Shaping a minibinder against a bacterial Bro-N domain-containing protein

The starting design was a 66-residue minibinder whose two helices lay across a bacterial Bro-N domain-containing protein. All structures and effects on binding described here came from computation, and none from experiment.

Target sequence: MKNKKGIVPQNSFTEFLLYTTPNGKVKVEIFLRNETVWLTQDKIALLFGVQRPAITKHLKNIFESGELQENSVSSILEHTADDGKKYSTKFYNLDAIISVGYRVNSAQATHFRIWATQVLKEYI

Starting binder: MSLREIFIVIIIAVIRFAFEKLNYIKNNFPDEEERKKALRRFRRAAREVVRRIIRELKREIERRRQ

Helix 1 supplied mostly hydrophobic contacts, running from the target's Y123 and strand residues L17 and Y19, past F112, to Y102. Helix 2 rested on the target's F13, L32 and L94, and its arginines paired with the target's acidic E35, E67 and D95. Each variant was compared with the template, meaning the best design up to that point.

1. The variant F19→A, L22→M, K26→N brought a large gain in predicted affinity and became the template. In helix 1, A19 kept the target's F48 and G101 but gave up A109 and F112. M22 stayed on target I98 and Y102, while N26 touched Y102 without the lysine's hydrogen bonds. The binder shifted, bringing its I15 onto target L94. Removing the bulky ring may have let the helix settle, though no swap was tested alone.

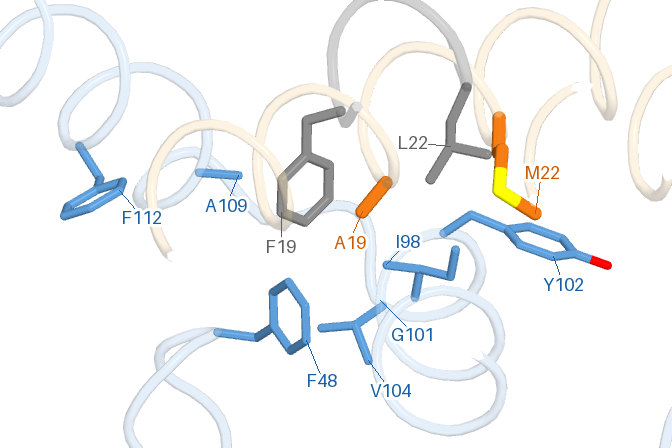
F19→A and L22→M near target F48, I98, Y102 and F112, with old side chains gray, new ones orange and target residues blue. Throughout, dashed lines are the polar contacts of just the one model drawn; the text counts only contacts that most of the models share.

2. A46→L with L57→F, applied to helix 2, yielded a looser binder in the prediction. L46 pressed on the target's L94 and I98, which alanine had only grazed, and F57 added target L32 to its contact with F13. Elsewhere, binder N23 lost its hydrogen bond to the target's Y102 backbone. Added bulk may have nudged that end of the interface out of place.

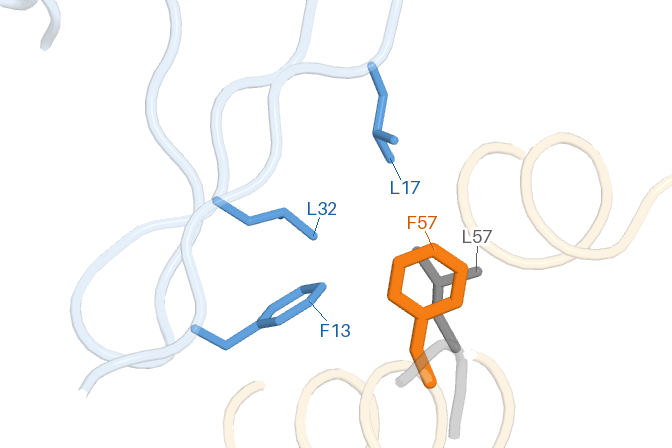
L57→F beside target F13, L17 and L32.

3. What M22→Q and R47→Y produced was much weaker predicted binding, with no reliable placement on the target. Binder M22 had lain against the target's I98 and Y102, and R47 had formed a salt bridge with target D95. Glutamine is more polar and tyrosine lacks the positive charge, so either could have been costly.

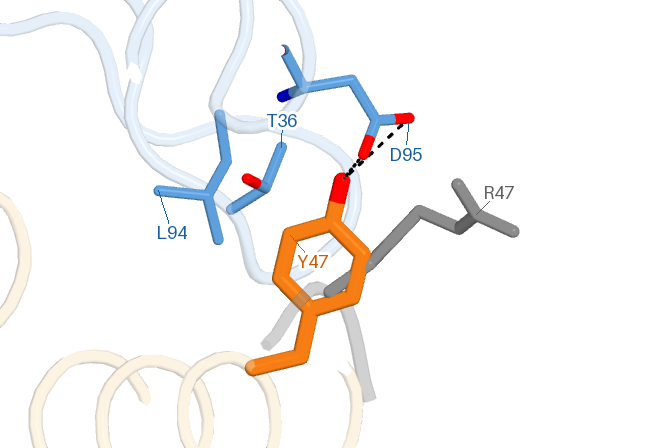
R47→Y near target T36, L94 and D95.

4. With N23→H and L39→F, predicted affinity fell. Histidine kept the asparagine's hydrogen bond to the target's Y102 backbone, and F39 touched Y102 as leucine had. Neither swap's own contacts explained the loss, although binder R43 came away from target I98 and S99.

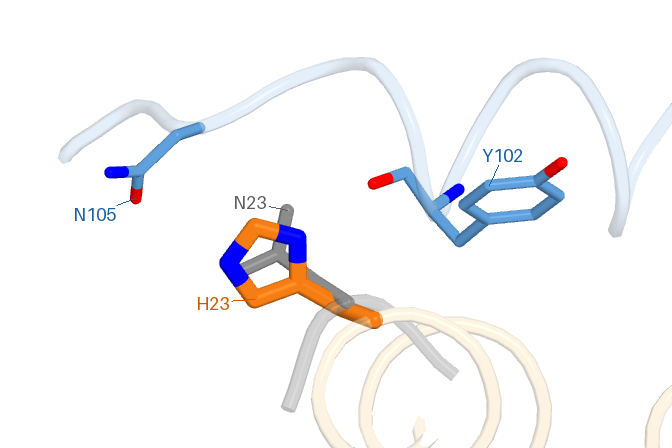
N23→H beside target Y102 and N105.

5. A13→Y and E20→H, both in helix 1, yielded a binder modelled as about equal to the template, which was retained. Y13 reached beyond the target's F112 to R113 and A116, while H20 gave up the glutamate's salt bridge with R113. Binder R4 also lost its bridge to target E15. New packing may have offset the lost charge pairs.

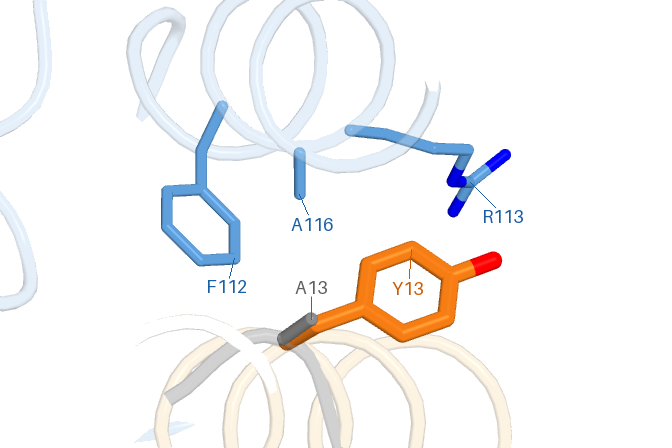
A13→Y against target F112, R113 and A116.

6. What M22→Y and I54→V gave was far weaker computed binding and an uncertain position. A rigid ring replaced the flexible methionine beside the target's I98 and Y102. On helix 2, valine shortened a side chain that had touched target F13, L32, E35 and T36. Crowding at one site or a gap at the other was plausible.

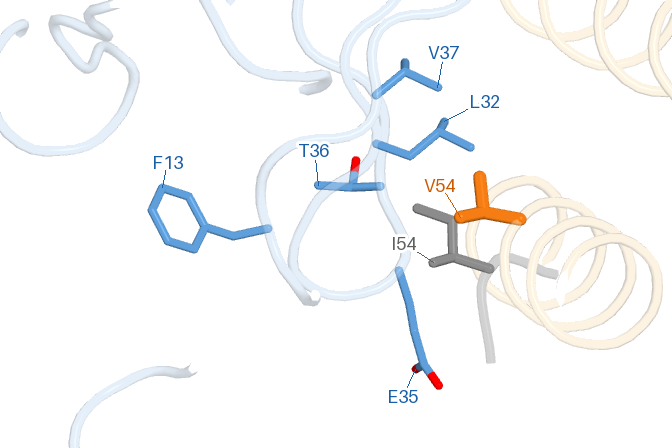
I54→V among target F13, L32, E35, T36 and V37.

7. The variant R4→N, L57→V showed a large loss of predicted affinity. N4 still touched the target's L17 but lost the salt bridge with E15. V57 no longer reached target F13, and neighbouring binder K58 left it too. Shortening both side chains probably loosened this end of the bundle.

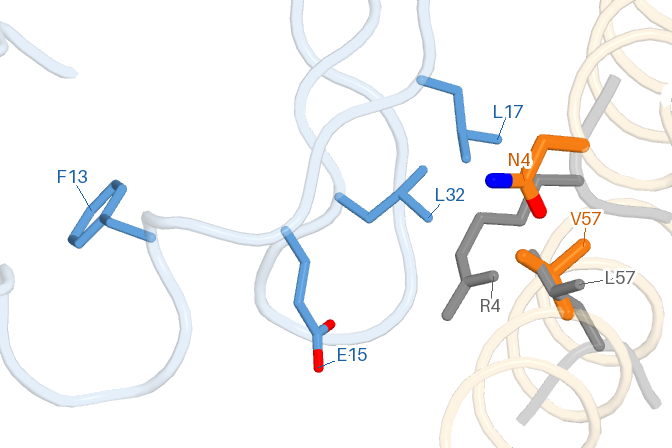
R4→N and L57→V near target F13, E15, L17 and L32.

8. M1→D, R4→Y and R51→L together yielded a much looser predicted binder that could not be placed reliably. Binder M1 had rested on the target's V119 and Y123, while R4 and R51 had paired with target E15 and E35. Losing both positive charges and adding a negative one likely suited these acidic partners poorly.

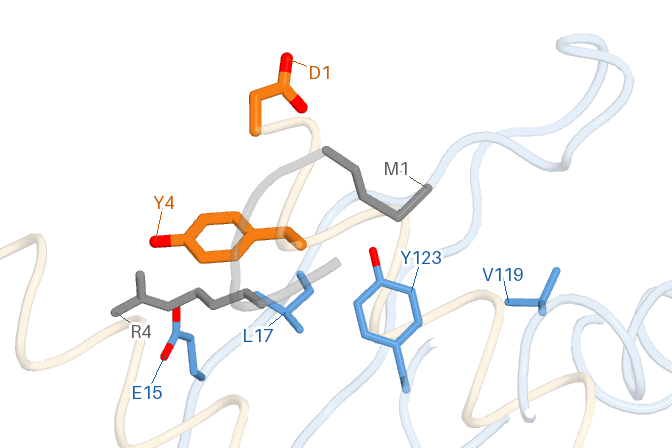
R4→Y and M1→D with target E15, L17, V119 and Y123.

9. What I6→V and R43→F produced was a steep drop in modelled binding, leaving the arrangement in doubt. Binder I6 had touched the target's Y123. R43, on helix 2, had bridged to target E67, hydrogen-bonded to S99 and lain along D95 and I98. Phenylalanine could offer packing but neither polar interaction, making it the likelier culprit.

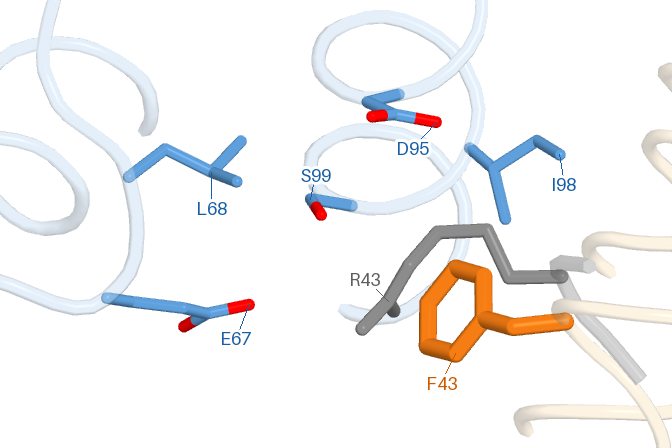
R43→F near target E67, L68, D95, I98 and S99.

10. For I15→Y, A19→Y and R51→Y, the result was a large predicted loss, with no trustworthy complex. Binder I15 had met the target's L94, and binder A19 had sat against F48 and G101, where large rings may not have fitted. The third tyrosine removed the charge that paired with target E35.

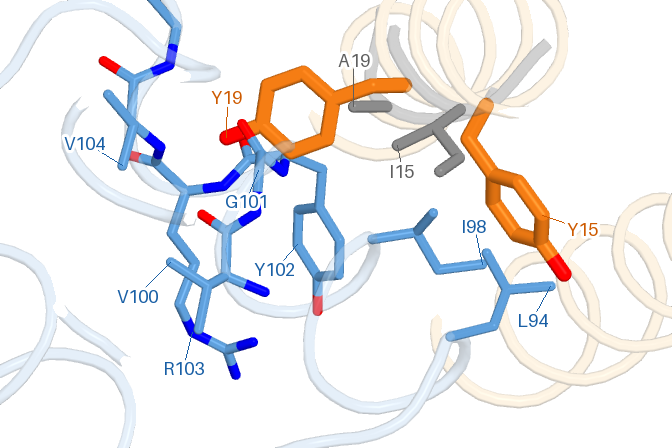
I15→Y and A19→Y near target L94, I98, G101 and Y102, with the variant laid onto the earlier design's pose.

11. M1→I, F17→M and N26→Y, applied to the template, yielded a looser binder in the model. I1 lost the methionine's hold on the target's V119 and Y123. Binder position 17 stayed marginal, and Y26 touched target Y102 as asparagine had. The freed N-terminus may have mattered, as may binder R43 slipping off target I98.

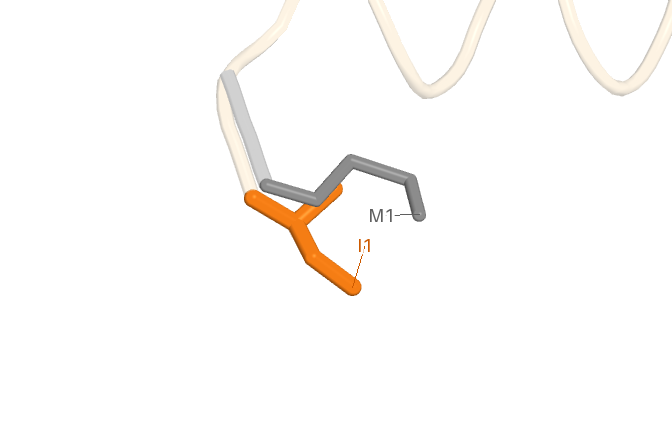
M1→I, with the old binder laid onto the new pose and no target residue close enough to draw.

12. What N23→D and R51→S produced was much weaker predicted binding, without a dependable binding mode. Binder N23 had hydrogen-bonded to the target's Y102 backbone; if it was the donor, aspartate could not stand in. Serine also removed the salt bridge to target E35, so either swap could have been responsible.

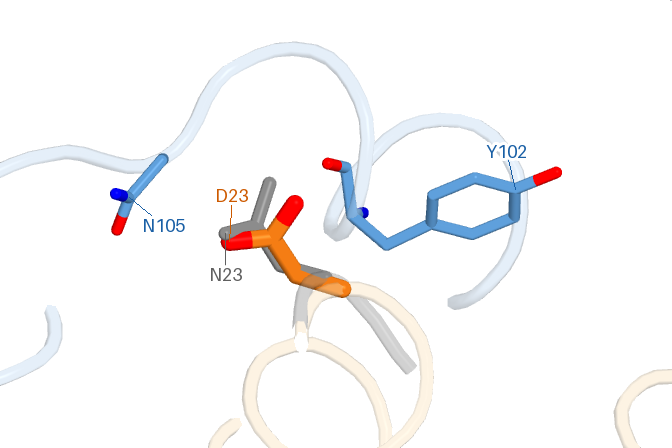
N23→D beside target Y102 and N105.

13. The variant M1→V, I12→Y lost a great deal of predicted affinity, and its position was unresolved. Binder I12, midway along helix 1, had nestled among the target's Y19, I30 and F112, a space possibly too tight for tyrosine. Valine also shortened the residue that had reached target V119 and Y123.

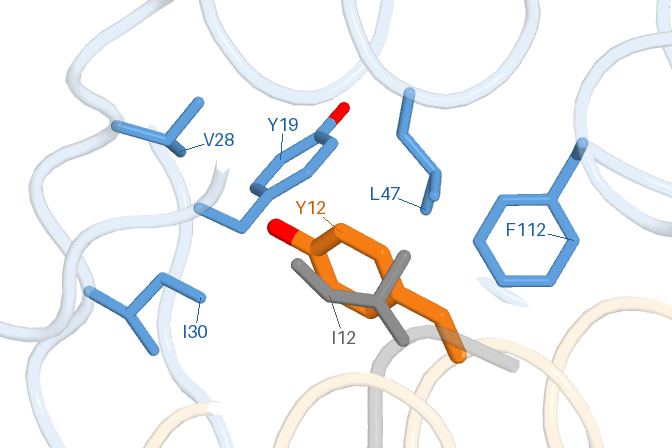
I12→Y among target Y19, V28, I30, L47 and F112.

14. I12→S with R43→A yielded a far looser computed binder, again with no reliable placement. Serine put a small polar group where isoleucine had filled the hydrophobic site by target F112. Alanine removed the arginine's links to target E67 and S99. Both were plausible costs.

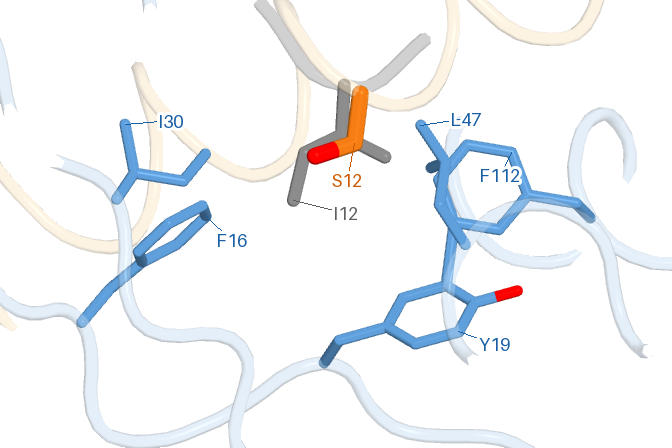
I12→S among target F16, Y19, I30, L47 and F112.

15. What I12→V and L57→F produced was tighter predicted binding, and this became the template. V12 let go of the target's I30 but stayed on Y19 and F112. F57 extended from target F13 to E15, L17 and L32. The same phenylalanine had appeared in the weaker variant 2, suggesting that its companion mattered: trimming position 12 may have let the ring settle, or L46 may have been the earlier problem.

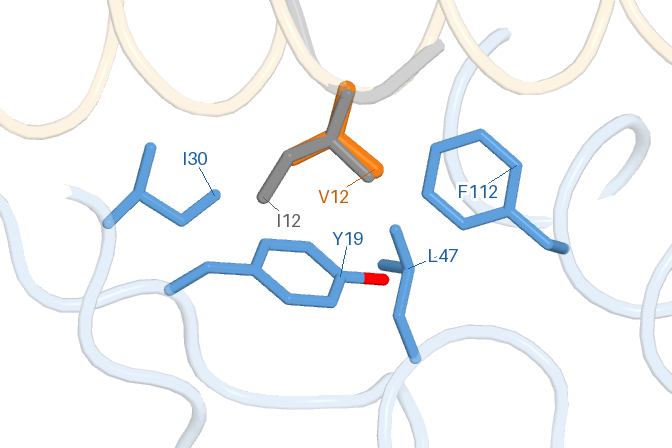
I12→V among target Y19, I30, L47 and F112.

16. The variant I8→A, K58→R gained predicted affinity and took over as template. A8 lost the target's I30 but touched L18 as well as L17 and Y19. R58 traded the lysine's contact with target F13 for a salt bridge to E15. Binder R4 left E15 and made a backbone-to-backbone hydrogen bond with target L18. The smaller alanine may have let helix 1 approach the strand.

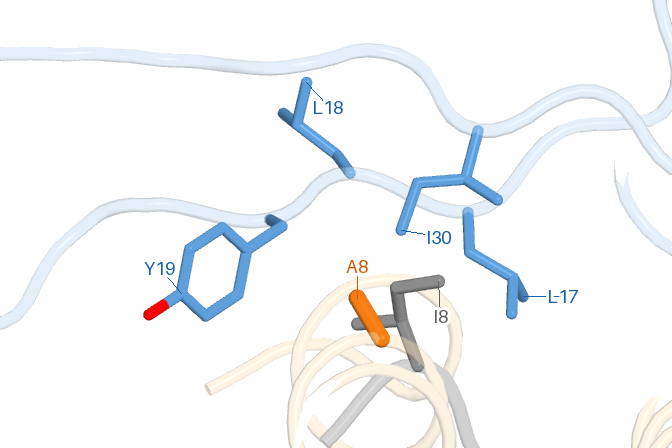
I8→A against target L17, L18, Y19 and I30.

17. L39→M and R58→N, applied to helix 2, yielded a binder predicted to be roughly equivalent, and the template stayed. M39 only brushed the target's Y102, and N58 lost the salt bridge to E15. Binder R4 resumed that pairing and M1 regained target Y123, which perhaps compensated.

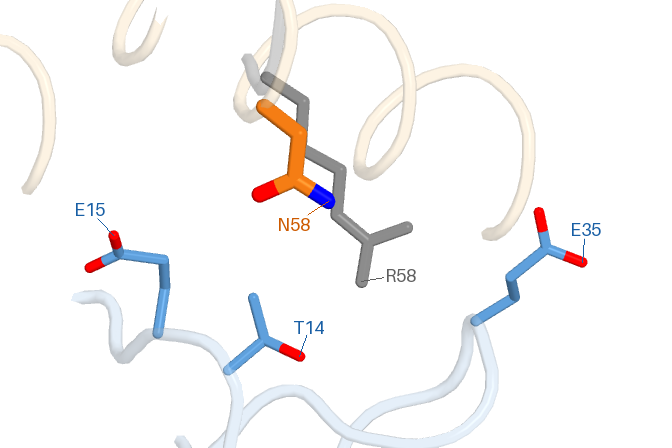
R58→N near target T14, E15 and E35.

18. What N23→K, K36→R and L39→F produced was essentially unaltered predicted binding, so none was kept. K23 lost the hydrogen bond to the target's Y102, while R36, where lysine had made no steady contact, bonded to the backbone of target S65 and G66. F39 added target E67 to its contact with Y102, but binder R43 lost its bridge to E67. These changes apparently balanced out.

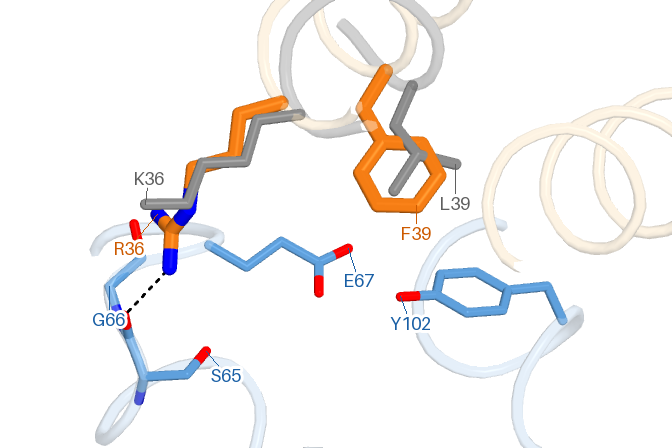
L39→F and K36→R near target S65, G66, E67 and Y102.

The best design overall was variant 16, carrying I8→A, I12→V, F19→A, L22→M, K26→N, L57→F and K58→R. Its interface was modelled with confidence, and its predicted binding was far stronger than at the start.

Final binder: MSLREIFAVIIVAVIRFAAEKMNYINNNFPDEEERKKALRRFRRAAREVVRRIIREFRREIERRRQ

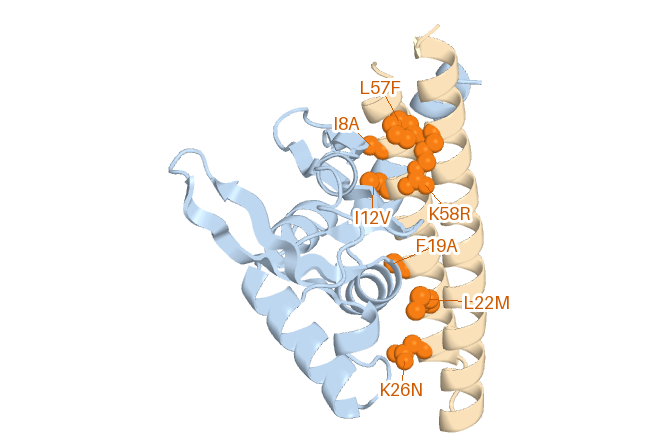
The whole final complex, with the target pale blue, the binder pale orange and side chains that differ from the start as orange spheres.

Since swaps always came in groups, the lessons for single positions remain inferences. The predictions favored a compact hydrophobic face on helix 1: alanine at 8 against the target's L17–Y19 strand, valine at 12 by F112, isoleucine at 15 among L47, F48, L94 and I98, and alanine at 19 over G101. Flexible M22 suited target I98 and Y102. On helix 2, they favored I54 and the larger F57 around target L32, with arginines at 43, 47 and 55 facing the target's acidic E67, D95 and E35, and R51 also beside E35. Target E15 could take its positive partner from either binder position 4 or 58.

The predictions disfavored variants with tyrosine at binder positions 12, 15, 19 or 22, with serine at 12 or glutamine at 22, or without arginine at 4, 43, 47 or 51. Overall, they favored small nonpolar side chains where helix 1 lay closest to the target, flanked by positive charges that could reach its acidic residues.